# Mutations in a nanobody designed against a Spirochaetota glutaredoxin domain

The target is a glutaredoxin domain-containing protein from Spirochaetota. Its site is a largely hydrophobic surface formed by helix residues, a strand residue and neighbouring loops.

Target sequence: MNLENLSIKEKEGLRKDHEIMVYALSTCIFCKKALAFLDANHFTYKYLFIDLIPFESKNAIKKELSERFKENVIFPFMVIDARKHLIGFIESEWKMALGA

Starting nanobody: EVQLVESGGGVVQPGRSLRLSCAASGFLDEDEYMHWVRQAPGKGLEWIGNISSSGTTEYNPSLKSLVTISRDDSTNTLYLQMNSLRAEDTAIYYCARGPYYNGSPERILLFIQYWGKGTLVTVSS

Modelled complex:
């Protein structure tokens, strides 16, 4: 599924040492905390609120993530450098994965 | 899509009781729980408890004598009953929805997916 041109948002920061994509829910408090963490640490990242895109696209993304990473899809879902992932915002784990 | 709308907040005097409601859109899946969470001014989030699709409740041990969670499946409404309110119960109260994860109240919070906007309860004379 080519979803790169949908409502993907970009945030520019000084740190570009990782390619970061965050899938999130717009009403999820820990999703908001995760994005705030990335902002506070000056990372460049992309994010998508999957509850704000069409239902078919949401389901396609969840299926692709589940199959690709063999994981239950729990938001926030962070993909690092197109190959590593974290589910849920556990600040210590995100710090370790990103070198923050 | 999933929407959660809390109501019933407001100013209430100490010692009084208050029942909060949460109108939920969409059906709760078998493996999903409805939660109540609160945040007092200047404090972190505090998990109050949850209720399963089958009606089984679980409470934060620090709060279980103070609150009762119930639901009405016919109206898809979640309730939080609070009794003998104290000033320390002043907080924003959130209705929330997500899968169950076994663990401490702090761990349960991390995996909650959908959140309402919250309703403010102020316990003051």
């Amino acid at each position: 599924m080519n979803l790169e041109n949908l409502s993907i948002k970009e945030k520019e920061g000084l740190r570009k040492d990782h390619e970061i994509m965050v899938y999130a829910l717009s009403t999820c408090i820990f999703c908001k905390k995760a994005l705030a963490f990335l902002d506070a640490n000056h990372f460049t990242y992309k994010y998508l609120f999957i509850d704000l895109i069409p239902f078919e696209s949401k389901n396609a993304i969840k299926k692709e993530l589940s199959e690709r990473f063999k994981e239950n899809v729990i938001f926030p879902f962070m993909v690092i450098d197109a190959r590593k992932h974290l589910i849920g915002f556990i600040e210590s784990e995100w710090k370790m994965a990103l070198g923050a | 899509e999933v929407q959660l709308v809390e109501s019933g907040g407001g100013v209430v005097q100490p010692g009084r009781s208050l029942r909060l409601s949460c109108a939920a859109s969409g059906f709760l899946d078998e493996d999903e729980y409805m939660h109540w969470v609160r945040q007092a001014p200047g404090k972190g989030l505090e998990w109050i408890g949850n209720i399963s699709s089958s009606g089984t409740t679980e409470y934060n041990p620090s709060l279980k004598s103070l609150v009762t969670i119930s639901r009405d499946d016919s109206t898809n409404t979640l309730y939080l009953q609070m009794n003998s309110l104290r000033a320390e119960d002043t907080a924003i109260y959130y209705c929330a929805r997500g899968p169950y994860y076994n663990g401490s109240p702090e761990r349960i919070l991390l995996f909650i997916q959908y959140w309402g906007k919250g309703t403010l309860v102020t316990v003051s004379s």

All structures and binding outcomes here are computed predictions, not measurements. Numbering is sequential along each chain and follows no antibody scheme.

The starting binder's third complementarity-determining loop (CDR3) meets target L25, F30, I74, F75 and I90. In the binder's framework, L45, Y94 and W115 together cover target T27 through F30, and E1 forms a salt bridge with target K58.

## P99->A

This design carries P99->A and is predicted to bind far less well than the starting nanobody. Binder P99 only grazes target I74, yet the alanine variant cannot be placed reliably on the target. Proline's rigid ring may help shape CDR3.

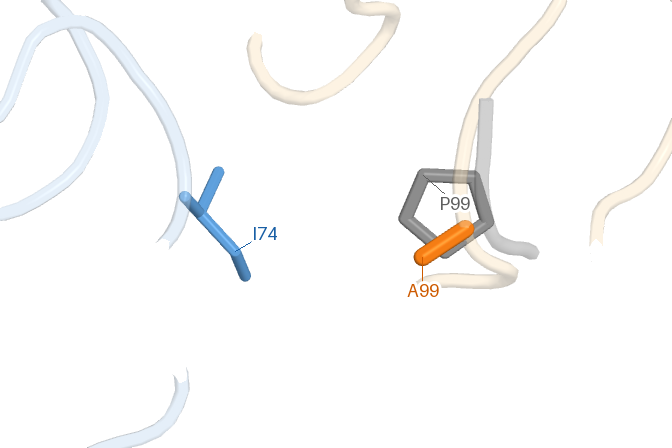
P99->A beside target I74, with the old side chain gray, the new one orange and target residues blue. In every panel, a dashed line is a polar contact in that particular model; some don't hold up in repeat predictions, and the text doesn't count them.

## L109->I + Q113->I

The binder is altered by L109->I + Q113->I, and its predicted grip loosens sharply. Binder L109 rests on target F30, while Q113 lies against target L25, I74 and F75 and hydrogen-bonds to the F75 backbone. No dependable complex remains. Isoleucine's side chain cannot make that bond, but either mutation could be responsible.

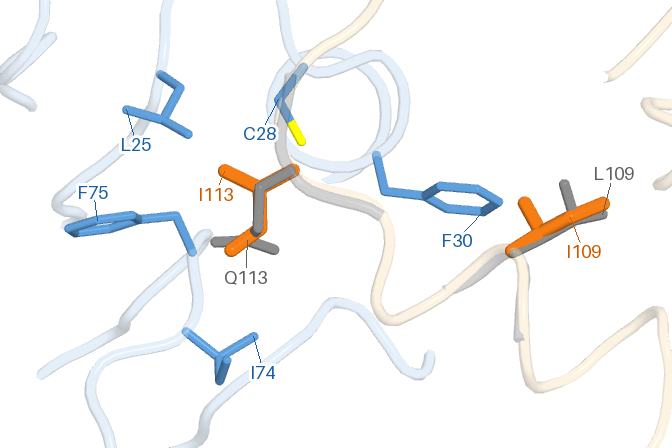
L109->I + Q113->I overlaid on the earlier pose, with target L25, F30, I74 and F75.

## L109->Y

L109->Y yields a much looser predicted binder. The leucine's contact with target F30 gives way to an uncertain binding position, perhaps because tyrosine's larger, flat ring fits poorly.

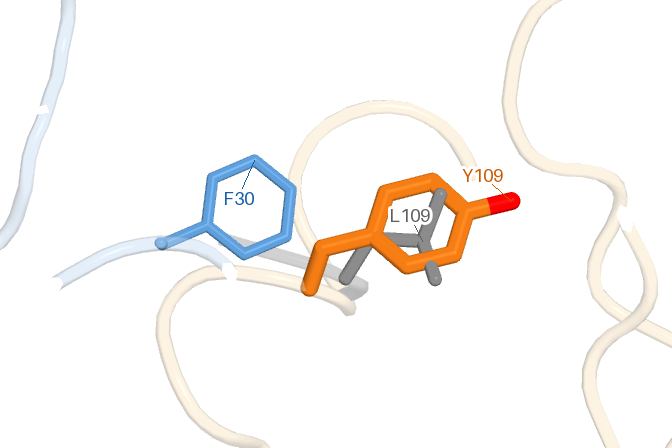
L109->Y beside target F30.

## Y114->F

With Y114->F, the binder falls far behind the best design so far in predicted binding. Binder Y114 contacts target L25, whereas the variant has no settled placement. Only a hydroxyl is removed, and the contact does not explain so large a loss.

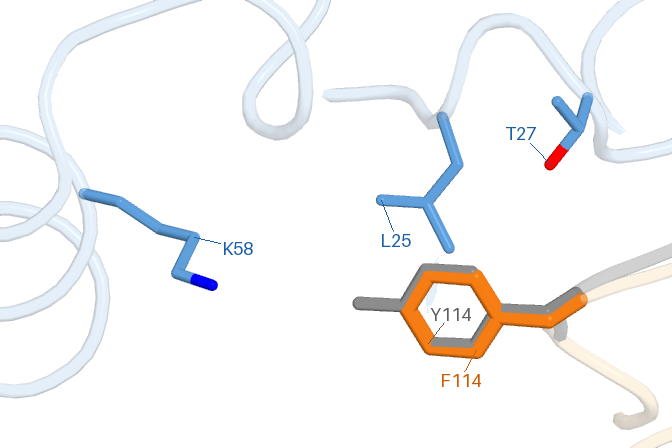
Y114->F with target L25, T27 and K58.

## Q113->D

The mutation Q113->D greatly weakens the modelled grip. Glutamine's fit against target L25, I74 and F75 is replaced by no clear interface. Aspartate is shorter, charged and lacks a side-chain hydrogen-bond donor, which probably suits this patch poorly.

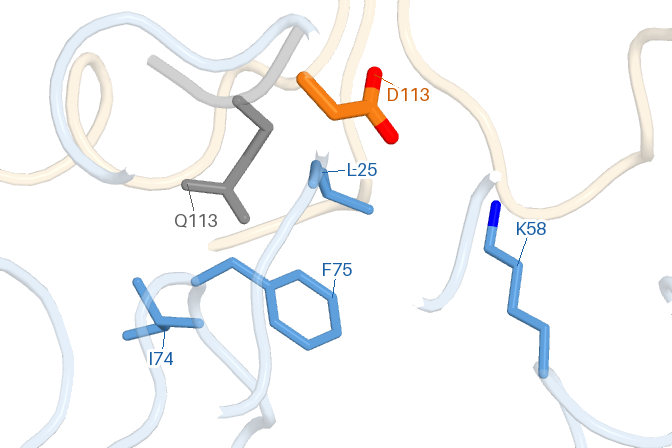
Q113->D with target L25, K58, I74 and F75.

## I112->P

Applying I112->P gives a far weaker predicted binder. Binder I112 only brushes target C28, but the variant has no reliable docking position. Proline restricts the backbone and removes its amide hydrogen, so it may distort the loop.

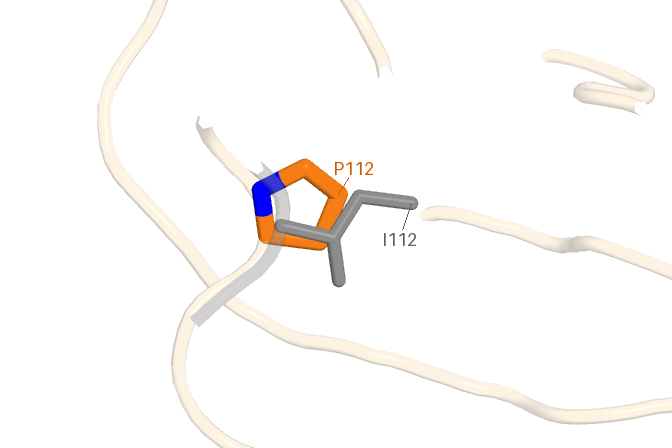
I112->P, with no target residue near enough to draw.

## Q113->F

The design carrying Q113->F is predicted to underperform the best design so far by a wide margin. Its placement is unresolved. Phenylalanine is nonpolar like target L25, I74 and F75, but its bulk and inability to make glutamine's hydrogen bond may outweigh that match.

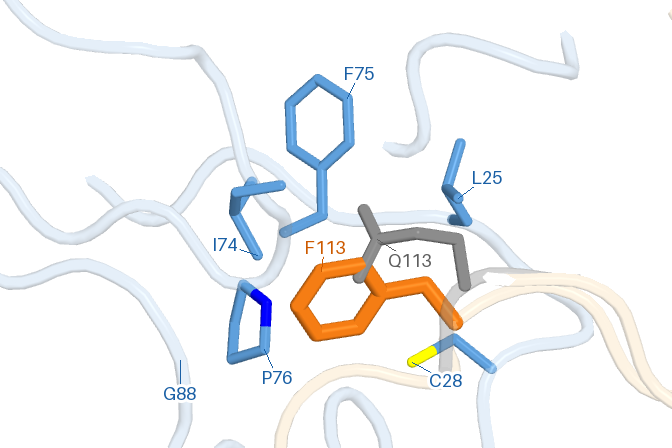
Q113->F overlaid on the earlier pose, with target residues including L25, I74 and F75.

## L109->T

The binder receives L109->T, and its computed hold slackens markedly. No convincing complex emerges. Threonine is shorter and more polar than leucine and probably covers target F30 less well.

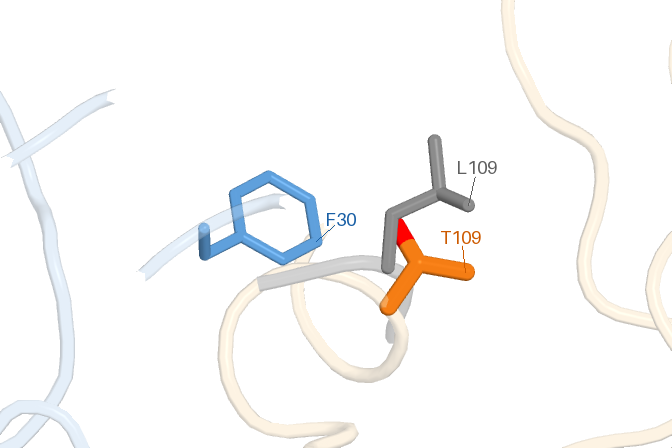
L109->T beside target F30.

## Y101->N

Y101->N yields a tighter predicted binder and is carried forward. Neither tyrosine nor asparagine at this CDR3 position keeps a steady contact with the target, so contacts do not explain the gain. An indirect effect on loop shape is possible.

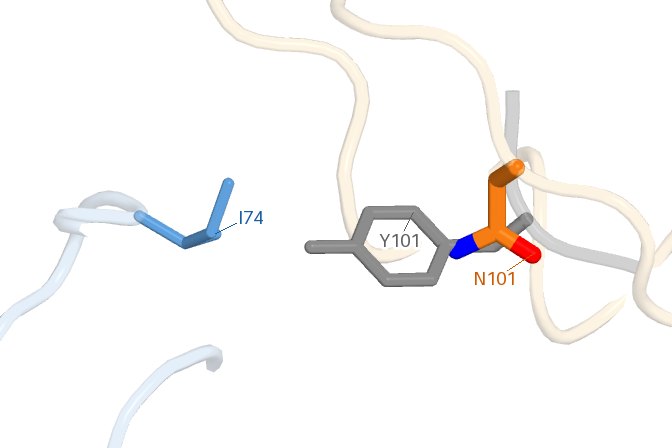
Y101->N with target I74.

## L110->K + Y114->K

Carrying L110->K + Y114->K, the binder trails far behind the best design so far in predicted binding. Binder L110 contacts target F30 and I90, and Y114 meets target L25, but the lysine variant cannot be positioned with confidence. Charge beside either nonpolar surface is a plausible cause.

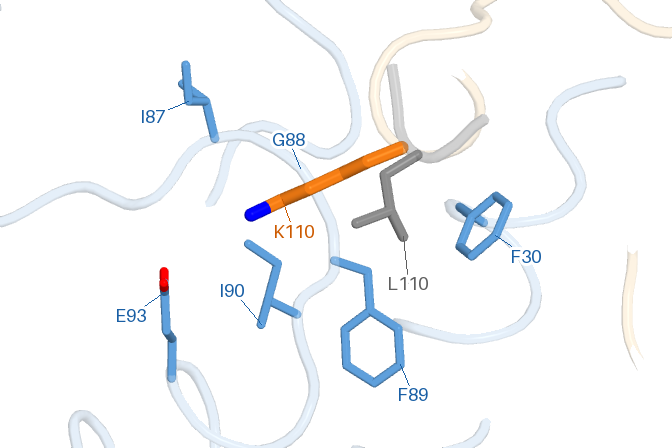
L110->K overlaid on the earlier pose, with target residues including F30, G88 and I90.

## I112->F + Y114->E

The binder is changed by I112->F + Y114->E, and its expected grip is much looser. The light touch on target C28 and the contact with target L25 give way to an undefined interface. Added bulk at 112, charge at 114, or both may be responsible.

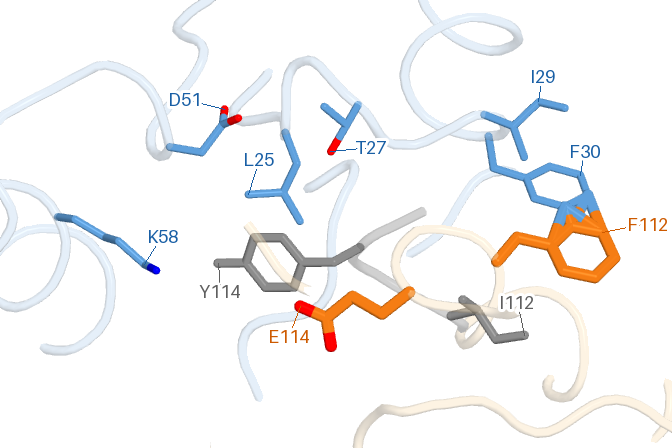
I112->F + Y114->E with target L25, T27, I29, F30, D51 and K58.

## P99->F + I112->W

P99->F + I112->W produces a far weaker predicted binder. The original residues only skim target I74 and C28, respectively, and the large rings yield no credible complex. They may crowd or reshape CDR3, though their effects are not separated.

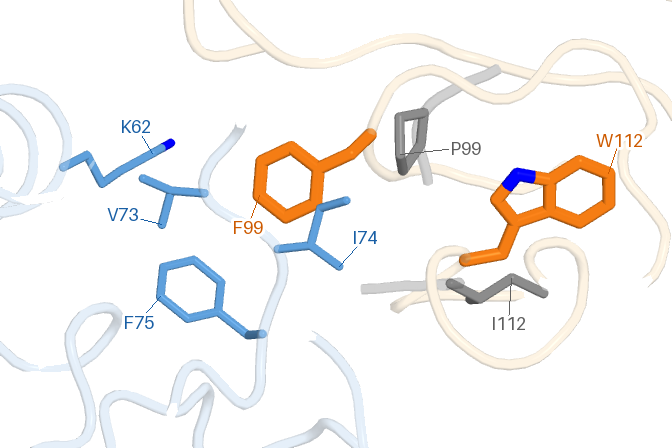
P99->F + I112->W with target K62, V73, I74 and F75.

## L110->V + Y114->H

This design carries L110->V + Y114->H and is predicted to outperform the best design so far. Binder V110 keeps leucine's contacts with target F30 and I90 and adds G88, while H114 meets target L25 as tyrosine does. Compact valine may sit closer to the loop at G88, which has no side chain, but this comparison alone cannot divide the credit. Both mutations are carried forward with Y101->N.

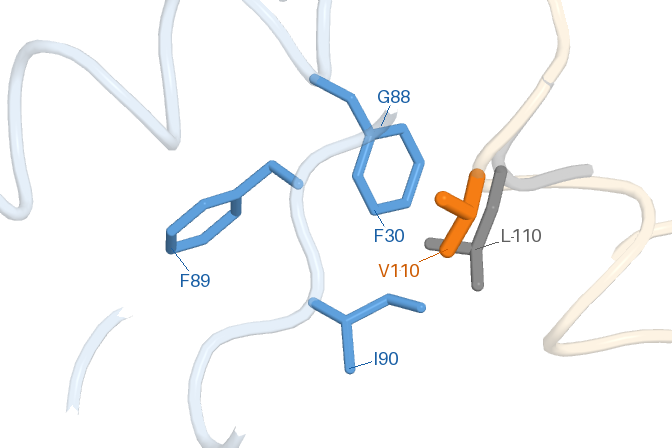
L110->V with target F30, G88, F89 and I90.

## Q113->F with N101, V110 and H114

The updated binder is altered by Q113->F, and its predicted grip again loosens greatly. Glutamine's contacts with target L25, I74 and F75 give way to an uncertain placement, consistent with a continuing need for the hydrogen bond.

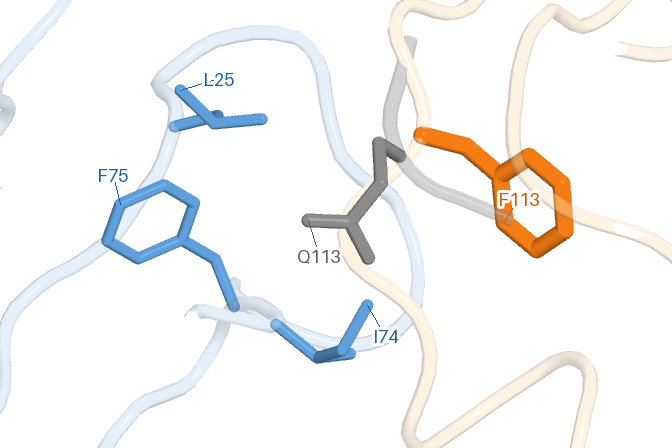
Q113->F overlaid on the earlier pose, with target L25, I74 and F75.

## L28->I + V110->K

L28->I + V110->K yields a much looser modelled binder. Binder position 28, in CDR1, makes no lasting target contact before or after. Binder K110 retains target F30 but loses G88 and I90, making the long, charged lysine the likelier cause, although it is not tested alone.

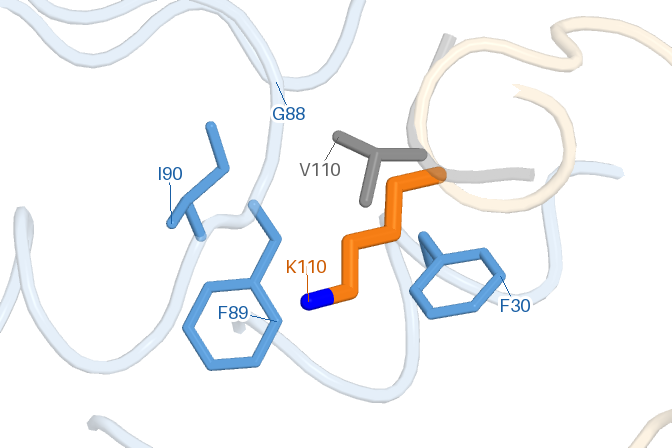
V110->K with target F30, G88, F89 and I90.

## V110->L

With V110->L, predicted binding falls far below that of the best design so far. The restored leucine touches target F30 but not G88 or I90. This single mutation shows that valine matters when H114 is present. Both side chains are hydrophobic, so size and shape probably make the difference.

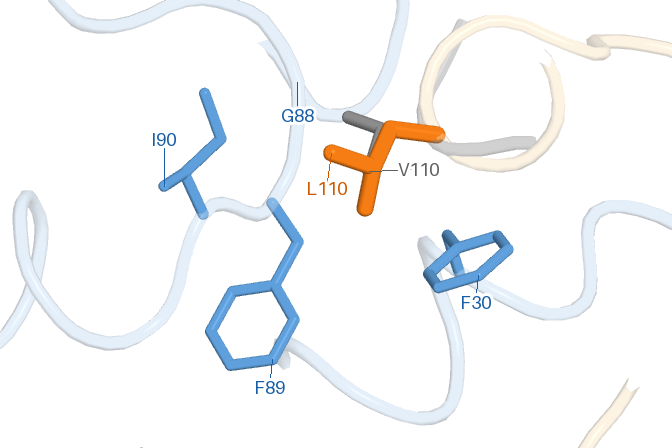
V110->L with target F30, G88, F89 and I90.

## L109->E + F111->Y

The binder takes L109->E + F111->Y, and its computed grip weakens sharply. Binder L109 and F111 lie against target F30 and I74, respectively, but the variant has no dependable placement. A charge beside F30 or a hydroxyl near I74 may be costly to bury, and the two effects are not separated.

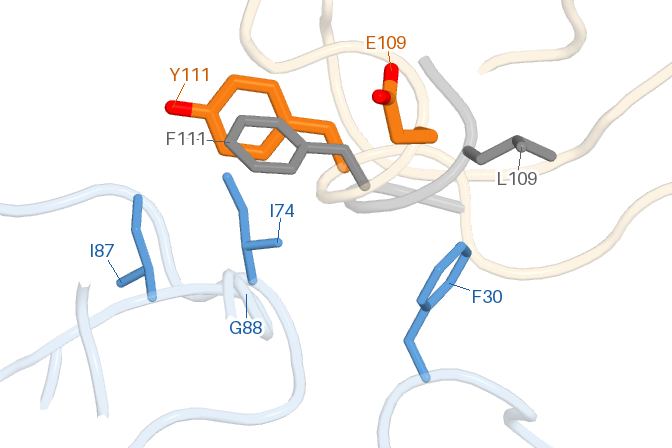
L109->E + F111->Y with target F30, I74, I87 and G88.

## V110->Q + H114->Y

V110->Q + H114->Y yields a far looser predicted binder. Binder Q110 keeps target F30 but loses G88 and I90, while Y114 still meets target L25. Elsewhere, binder F111 gains a contact with target I87, and binder E1 loses one with target D51. The longer, polar glutamine may fit poorly, though tyrosine could also contribute.

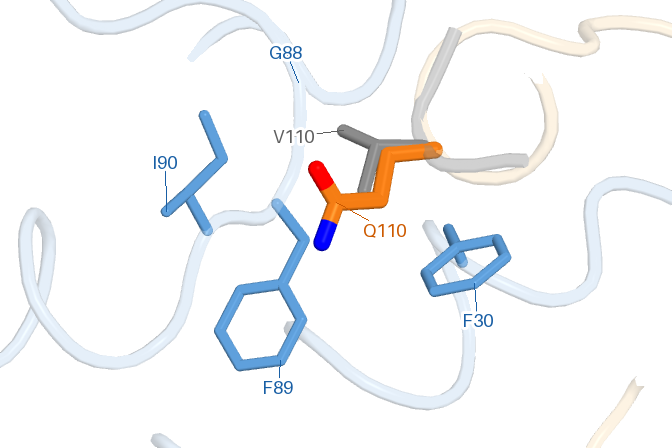
V110->Q with target F30, G88, F89 and I90.

## V110->Q + F111->Y

This design carries V110->Q + F111->Y and is predicted to fall far short of the best design so far. Valine's contacts with target F30, G88 and I90, and phenylalanine's with I74, give way to an unresolved interface. Both mutations bring polar groups to a hydrophobic surface, and either may account for the loss.

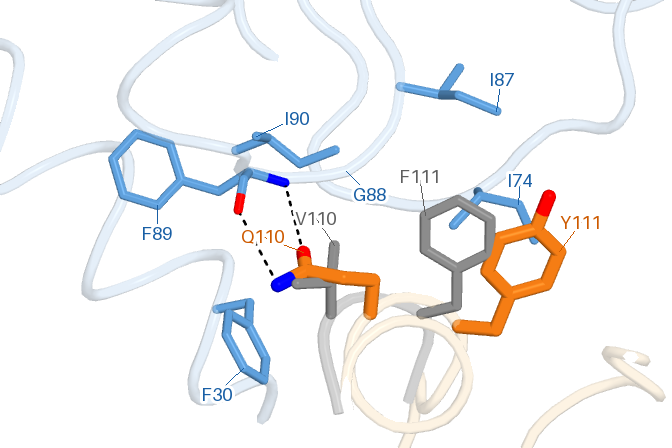
V110->Q + F111->Y with target residues including F30, I74, G88 and I90.

## Y101->N + L110->V + Y114->H

The best design overall carries Y101->N + L110->V + Y114->H. It is predicted to bind far better than the starting nanobody, and its interface is modelled with confidence.

Final nanobody: EVQLVESGGGVVQPGRSLRLSCAASGFLDEDEYMHWVRQAPGKGLEWIGNISSSGTTEYNPSLKSLVTISRDDSTNTLYLQMNSLRAEDTAIYYCARGPYNNGSPERILVFIQHWGKGTLVTVSS

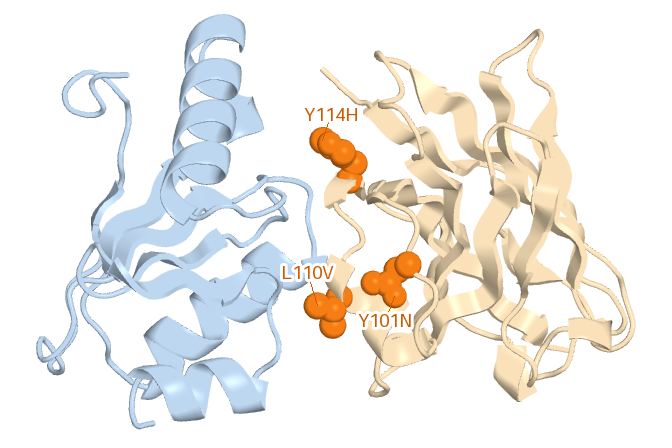
The whole final complex, with the target pale blue, the binder pale orange and binder N101, V110 and H114 as orange spheres.

## What this target wants from a binder

The predictions favor closely fitted hydrophobic side chains in CDR3: leucine at 109 on target F30, compact valine at 110 against target F30, G88 and I90, and phenylalanine at 111 on target I74. They also favor glutamine at 113, which covers target L25, I74 and F75 while hydrogen-bonding to the F75 backbone. Histidine at 114 meets target L25, though its own contribution is not isolated, and asparagine at 101 helps without a steady contact. Framework residues E1, L45, Y94 and W115 complete the interface, with a salt bridge to target K58 and cover for target C28 through F30, but none is varied.

The predictions disfavor replacing binder Q113, lengthening the side chain at 110 and reshaping the one at 109. Every design that adds charge to the CDR3 contacts or alters binder P99 or I112 fares far worse, although several are double mutants. Extra hydrophobicity is no guarantee either, as Y114->F and Q113->F show.